Designing a minibinder against a PadR family regulator

Our target is a PadR family transcriptional regulator from the PVC group of bacteria, or possibly one domain of it. The site spans a helical surface bearing aromatic side chains, a loop, and strands rich in lysine and arginine.

Here is the target: MSVGMDTELLKGTLTLLILSLLSRKPMYGYEMAATVHRDTGGAFTWREGSLYPSLHKLQADGLIDGRWEEKETGRKRRYYHITPAGRAVLKAKTESWAELCGAVNLILEASRGRT

And here is our 78-residue starting binder: SEEEEREFFEELLRELREIMPDKAEYFKEIYELYKEISKDPEKREEFLDAFEDFIEELKKNPSEELIKFFIRFLRSML

Co-folded model of the target and the binder:
């Protein structure tokens, strides 16, 4: 049984997750999915129609760029690359996330400290 | 070609059956997902690339959880 995350809490985070992964290095779609699954111990579960629609939107917004690369076998693999605009959005969203988490944690800590 | 890609898909599906013969429900689901996803040629290419990697990974560590993860990944392509 995986430790599932609340789907409403996940709704705004896909952009942050994808851009964060791609800031490390270019990745292909399965690689991104596998990395998140492995790194979260299965706690994060990709919802139906979540990853590739998000990649499409990010590409349409100019935040990432998909490029086909040819493998030794002649088959092709599509790598996604973060753009300078994507890095700017990643920075802004990381800061917003940290701010939100800090504010929420202050309330939760205050509530737990009250009896 | 599309015919060559379908033959490659069927080859990968046969390999999956050989590795984990008792998982017929998953084979059917992967087949249905291929039919839907492959309508887009670019998604078809990414599907086959991912399926090949998944098979390589499964050979090293056969796992029902890995199959379930792969199916969730495929659904994320819809």
């Amino acid at each position: 049984m995986s430790v599932g995350m609340d789907t409403e809490l996940l709704k705004g985070t896909l952009t942050l997750l994808i851009l964060s992964l791609l800031s490390r290095k270019p990745m292909y779609g399965y690689e991104m999915a596998a990395t998140v699954h492995r790194d979260t111990g299965g706690a994060f579960t990709w919802r139906e129609g979540s990853l590739y629609p998000s990649l499409h939107k990010l590409q349409a917004d100019g935040l990432i760029d998909g490029r086909w690369e040819e493998k030794e076998t002649g088959r092709k693999r599509r790598y996604y690359h973060i753009t300078p605009a994507g890095r700017a959005v990643l920075k802004a969203k990381t800061e917003s996330w940290a701010e939100l988490c800090g504010a929420v944690n202050l309330i939760l800590e205050a509530s737990r400290g009250r009896t | 070609s599309e015919e060559e890609e379908r033959e490659f898909f069927e080859e990968l599906l046969r390999e999956l059956r050989e590795i984990m013969p008792d998982k017929a429900e998953y084979f059917k689901e992967i087949y249905e997902l291929y039919k839907e996803i492959s309508k887009d040629p670019e998604k078809r290419e990414e599907f086959l690339d991912a399926f090949e990697d998944f098979i390589e990974e499964l050979k090293k560590n056969p796992s029902e959880e890995l199959i379930k993860f792969f199916i969730r990944f495929l659904r994320s392509m819809l």

All the structures and outcomes we discuss are computed predictions, and none comes from an experiment. Each mutant is built on and compared with the template, the best design so far. Replaced residues belong to the binder, and the partners they touch belong to the target.

1. We begin with glutamate in place of Asp49, which forms salt bridges with Lys71 and Arg77, and glycine in place of Glu57, which hydrogen-bonds to Tyr30. The mutant is predicted to bind far worse. Glu49 keeps both bridges and adds one to Arg75, but Gly57 loses Tyr30. Glycine may also loosen the binder's third helix.

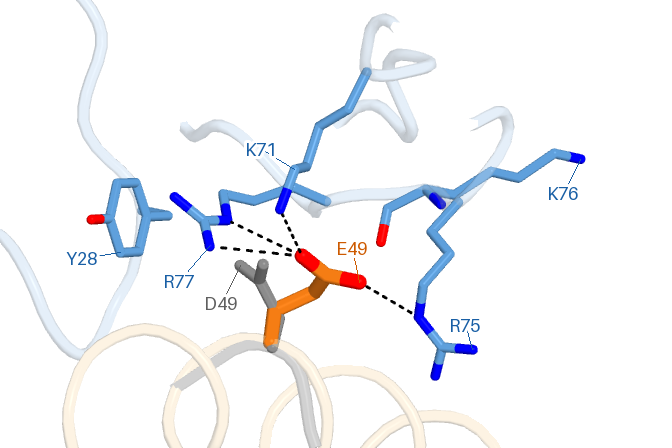
Glutamate in place of Asp49 near target Lys71, Arg75 and Arg77, with the old side chain gray, the new one orange and target residues blue. Only one of the repeated predictions is pictured each time, with dashes for its possible hydrogen bonds; the text counts only contacts that most of the models share.

2. Now take glycine in place of Asp49, the partner of Lys71 and Arg77, and tyrosine in place of Phe69, which rests against Tyr30, Ala33, Ala34 and His37. The predicted effect is negative. Gly49 makes only a backbone hydrogen bond to Arg77, while Tyr69 trades Tyr30 and Ala34 for Trp46. Its new hydrogen bonds apparently cannot cover the losses.

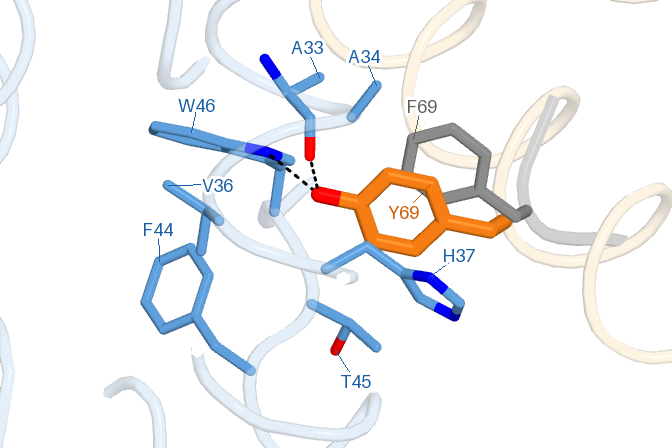
Tyrosine in place of Phe69, near target Ala33, His37 and Trp46.

3. Here we have aspartate in place of Glu57, which bonds to Tyr30, and isoleucine in place of Phe69, which spans Tyr30 to His37. This is a poorer predicted binder. Asp57 keeps the bond, but Ile69 reaches only Ala33 and His37, suggesting that it covers too little surface.

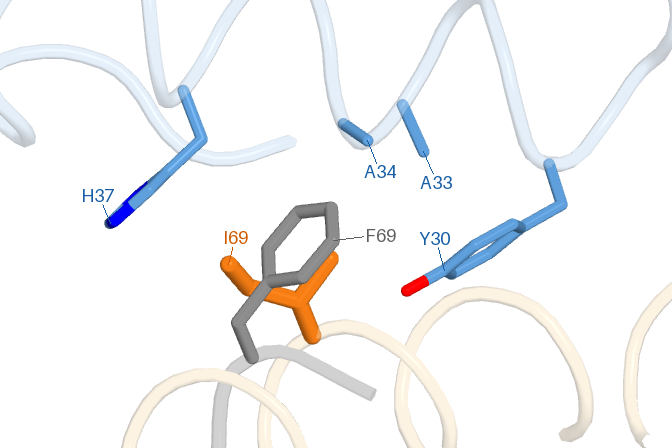
Isoleucine in place of Phe69, near target Tyr30, Ala33, Ala34 and His37.

4. Consider asparagine in place of Asp53, which contacts Tyr28, Tyr30 and Arg77, and serine in place of Arg72, which touches Thr45. The mutant is predicted to bind better and becomes the template. Asn53 keeps its partners, with a hydrogen bond replacing the salt bridge to Arg77, and Ser72 only grazes Thr45 and Trp46. These contacts do not explain the gain.

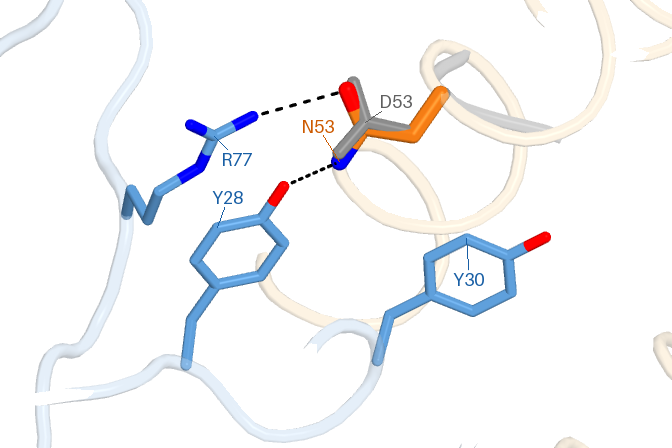
Asparagine in place of Asp53, near target Tyr28, Tyr30 and Arg77.

5. Next comes methionine in place of Leu48, which lies against Arg75, and aspartate in place of Ala50, which lies against Tyr30. The pair is predicted to be very damaging. Both contacts persist, but binder Glu52 loses its bridge to Lys71. Pressing a carboxylate against an aromatic ring probably costs it favorable contact with water.

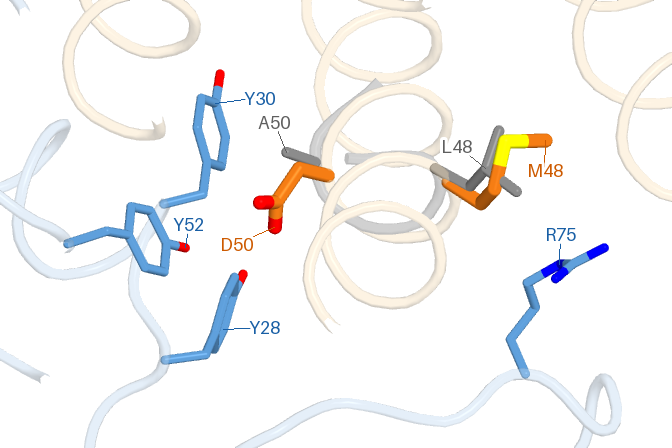
Aspartate in place of Ala50 and methionine in place of Leu48, near target Tyr30 and Arg75.

6. This mutant has lysine in place of Asp49, between Lys71 and Arg77, and leucine in place of Phe73, which nestles among Gly29, Tyr30, Ala33, Leu51 and Tyr52. It is a far poorer predicted binder. No reliable binding arrangement emerges, so charge repulsion and lost aromatic packing are only plausible explanations.

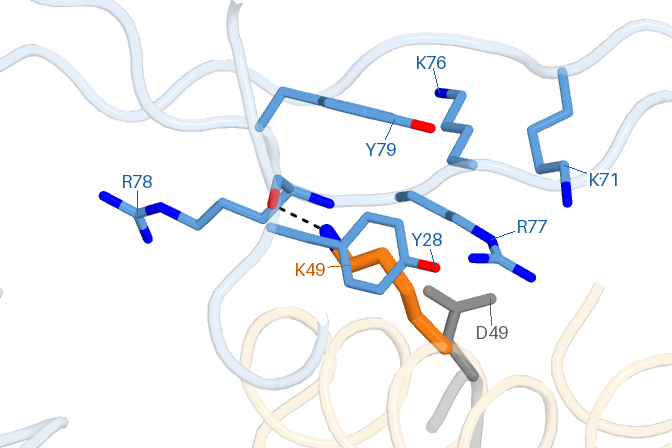
Lysine in place of Asp49, near target Lys71 and Arg77.

7. We turn to tyrosine in place of both Leu48, which touches target Arg75, and the binder's own Arg75, which bonds to Glu48 and Gly49. The replacements are predicted to be tolerated, with no clear change, and the template stays. Tyr48 still touches target Arg75, and Tyr75 rests on Glu48. New bridges from binder Glu5 and Glu52 to target Arg75 may offset the lost bonds.

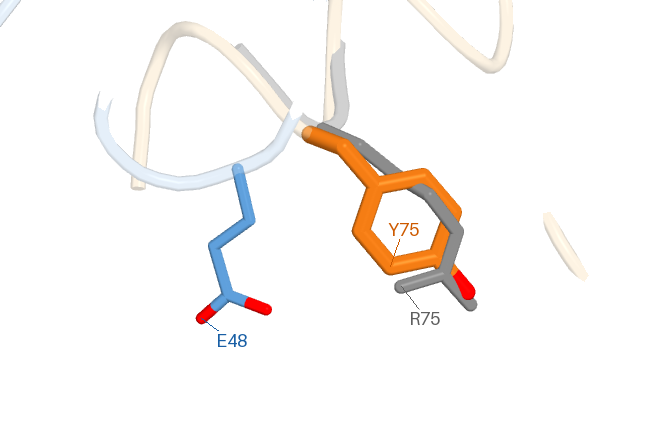
Tyrosine in place of binder Arg75, near target Glu48.

8. Now we have aspartate in place of Leu48, beside Arg75, and glutamate in place of Asp49, paired with Lys71 and Arg77. The predicted effect is strongly negative. Asp48 gains a bridge to Arg75 and Glu49 keeps both partners, but binder Phe8 loses Arg75 and binder Glu45 loses Lys76. The new side chains may unsettle the fit along the strands.

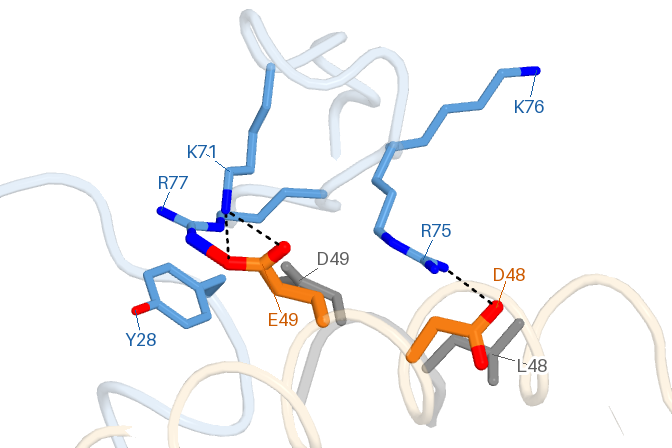
Glutamate in place of Asp49 and aspartate in place of Leu48, near target Lys71, Arg75 and Arg77.

9. Take isoleucine in place of Glu45, which contacts Trp68, Arg75 and Lys76, and glycine in place of Phe69, on the helix bearing Tyr30 and His37. The mutant is predicted to bind much worse. It cannot be placed confidently on the target. Glycine may be responsible, since it removes a broad contact and favors helices poorly.

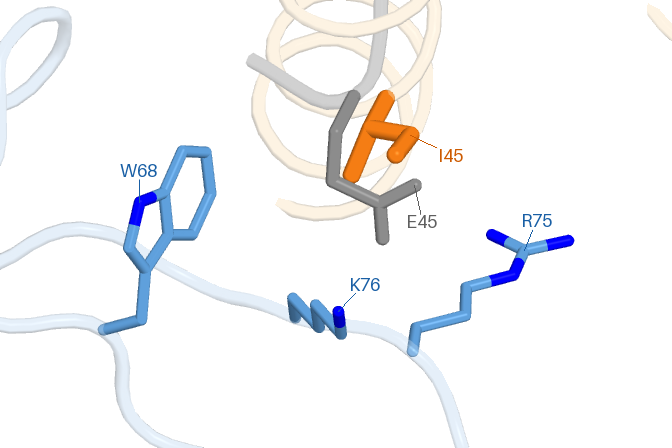
Isoleucine in place of Glu45, near target Trp68, Arg75 and Lys76.

10. Two rings that share Tyr30 and Ala33 change together, with glycine in place of Phe69 and tryptophan in place of Phe73. This is predicted to be highly damaging. Gly69 makes no lasting contact, and Trp73 keeps only Gly29, Tyr30 and Leu51. A larger ring apparently cannot make up for a missing neighbor.

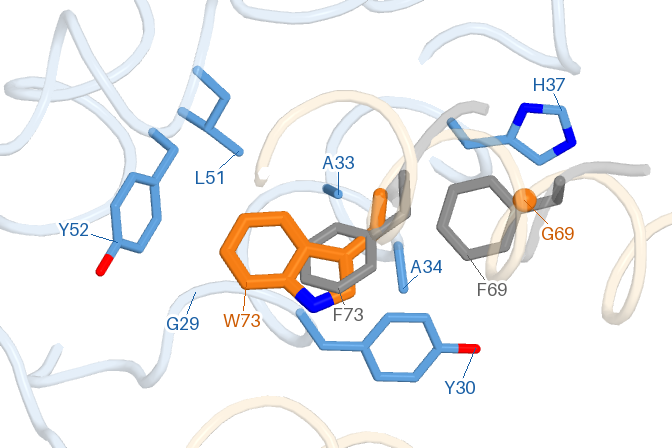
Tryptophan in place of Phe73 and glycine in place of Phe69, near target Tyr30, Ala33 and Leu51.

11. Here is lysine in place of Phe54, which just brushes Tyr30, with glutamate in place of Phe73, seated between Tyr30 and Leu51. We get a much poorer predicted binder. Neither new residue holds a contact, and the binder sits differently, probably because charges suit this largely nonpolar patch poorly.

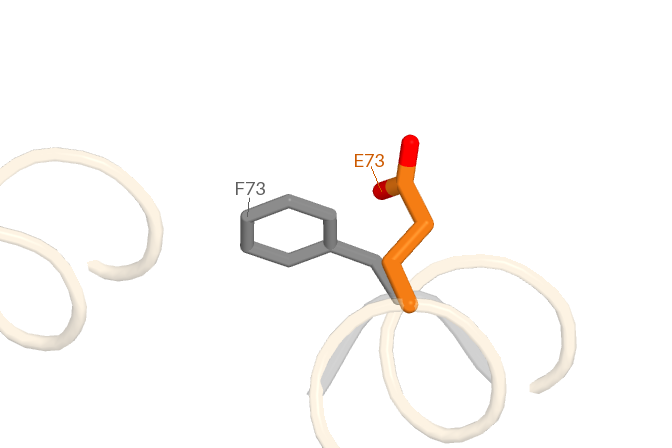
Glutamate in place of Phe73, with the old binder laid onto the new pose.

12. Consider arginine in place of Glu36, which has no regular partner, and aspartate in place of Glu42, which touches Trp68 and bridges to Arg78. The predicted effect is positive, and both replacements enter the template. Asp42 preserves those contacts, while Arg36 reaches from the second helix to Glu48. That new salt bridge may help, though neither replacement is tested alone.

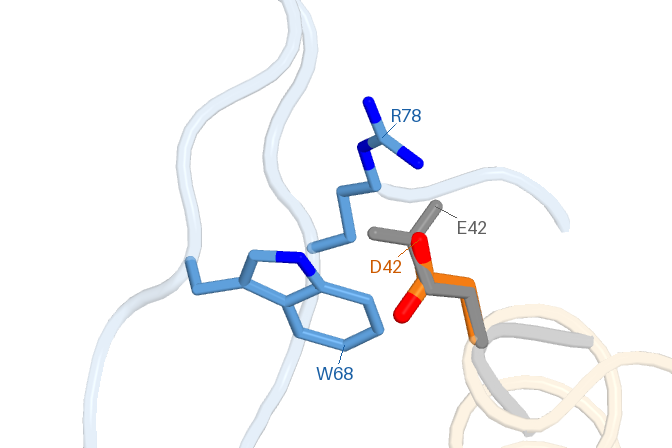
Aspartate in place of Glu42, near target Trp68 and Arg78.

13. Next is tyrosine in place of Phe54, at the edge of Tyr30, and arginine in place of Phe69, which covers Tyr30, Ala33, Ala34 and His37. The mutant is predicted to bind far worse. Tyr54 stays peripheral, and Arg69 keeps only His37, adding a hydrogen bond there. Lost nonpolar packing is again the likely cost.

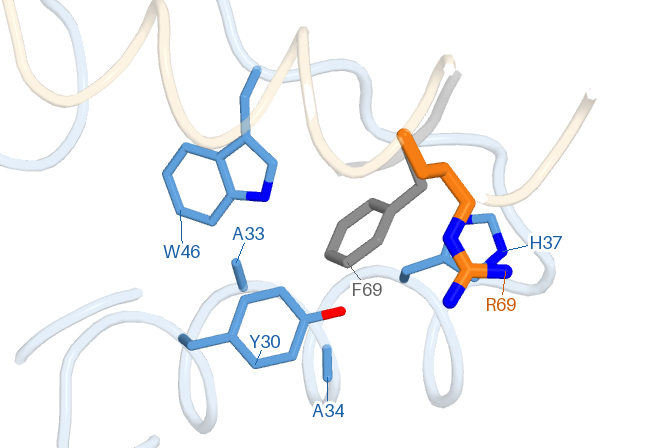
Arginine in place of Phe69, near target Tyr30, Ala33 and His37.

14. We now have isoleucine in place of Glu45, the partner of Trp68, Arg75 and Lys76, and alanine in place of Ser72, which skims Trp46. The pair is predicted to be advantageous and is carried forward. Ile45 gives up the polar bonds but still lies against Trp68 and Lys76, and Ala72 remains marginal. Nonpolar packing or a steadier helix could explain the gain, which also points to Gly69 as the ninth mutant's problem.

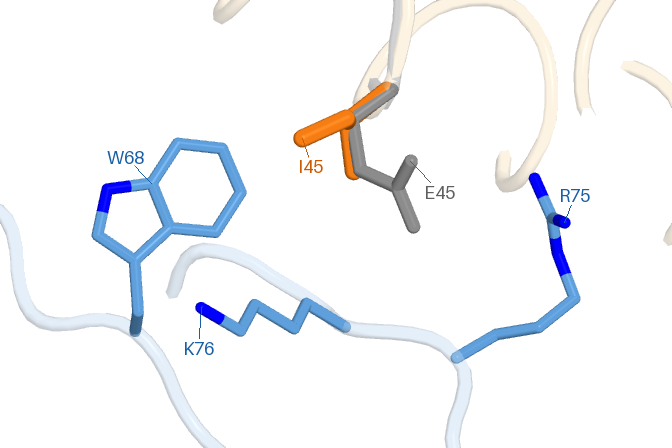
Isoleucine in place of Glu45, near target Trp68, Arg75 and Lys76.

15. This mutant carries glycine in place of Ser1, which has no stable contact, and serine in place of Asn53, which meets Tyr28, Tyr30 and Arg77. The predicted effect is neutral, so we keep the template. Gly1 stays free and Ser53 retains the same partners, suggesting that either small polar side chain serves.

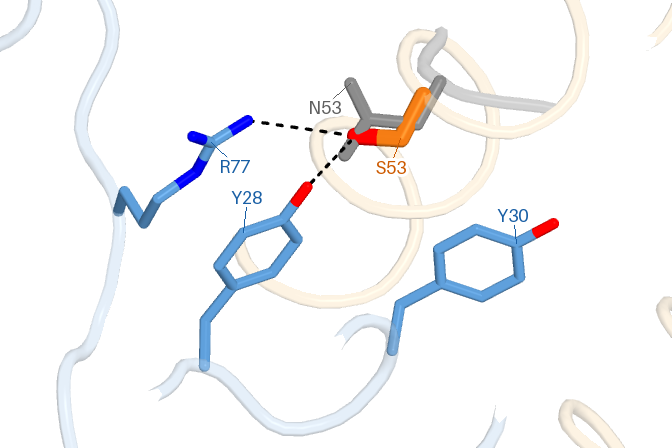
Serine in place of Asn53, near target Tyr28, Tyr30 and Arg77.

16. Take methionine in place of Phe8, which leans on Arg75, and lysine in place of Glu52, which bridges to Lys71. The result is a far poorer predicted binder. Met8 loses contact, Lys52 sits against Arg75, and binder Asp49 loses its bridge to Lys71. Repulsion between positive charges probably contributes.

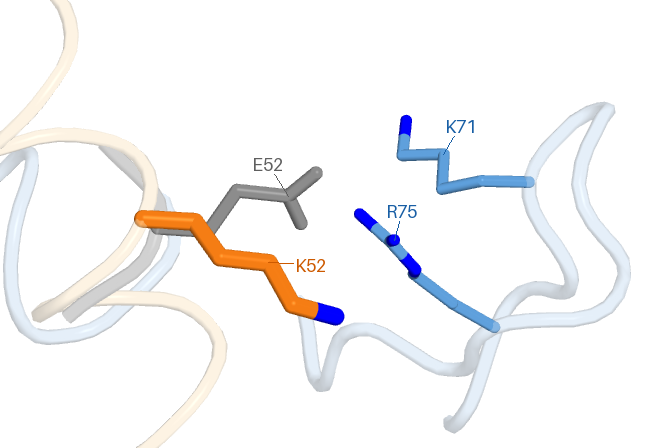
Lysine in place of Glu52, near target Lys71 and Arg75.

17. Now consider leucine in place of Glu57, which bonds to Tyr30, and tyrosine in place of Phe73, enclosed by Gly29, Leu51 and their neighbors. The predicted effect is strongly negative. The complex is too uncertain to assign contacts, but a buried hydroxyl or the lost hydrogen bond could be responsible.

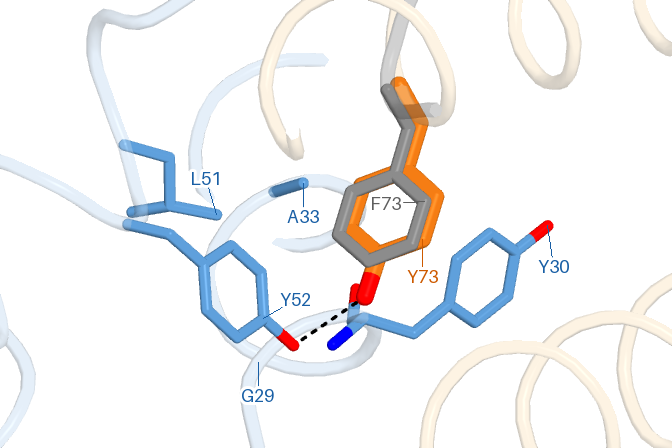
Tyrosine in place of Phe73, near target Gly29, Tyr30 and Leu51.

The best design is the fourteenth mutant, which carries Arg36, Asp42, Ile45, Asn53 and Ala72 and is predicted to bind far better than the start.

Here is its sequence: SEEEEREFFEELLRELREIMPDKAEYFKEIYELYKRISKDPDKRIEFLDAFENFIEELKKNPSEELIKFFIAFLRSML

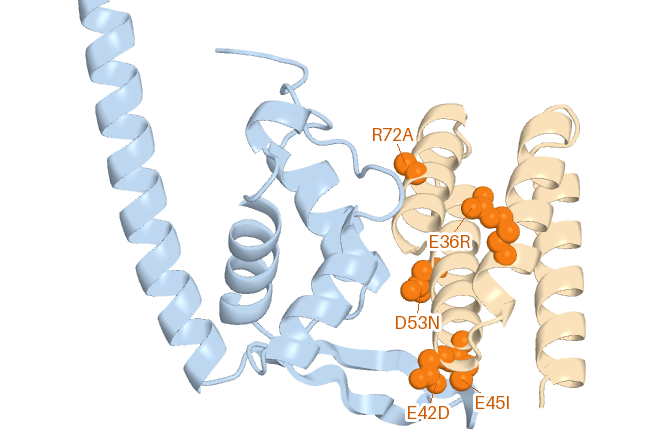
The final complex, with the target pale blue, the binder pale orange and side chains that differ from the start as orange spheres.

So what does this target want? Replacements come in pairs here, so lessons about single positions are inferences. Against the target's helices, the predictions favor phenylalanine at binder positions 69 and 73, since every mutant changing either fares worse, even with another aromatic ring. Facing the basic strands, they favor keeping binder Asp49 and Glu52, with an acid at position 42.

Around that core, the predictions favor arginine at 36 to meet target Glu48, isoleucine at 45 against target Trp68, a small neutral polar residue at 53 and a small residue at 72. They disfavor positive charge at 49 or 52, charge at 50, 69 or 73, and glycine within the contacting helices. An extra salt bridge is no guarantee of better predicted binding when the surrounding contacts are lost.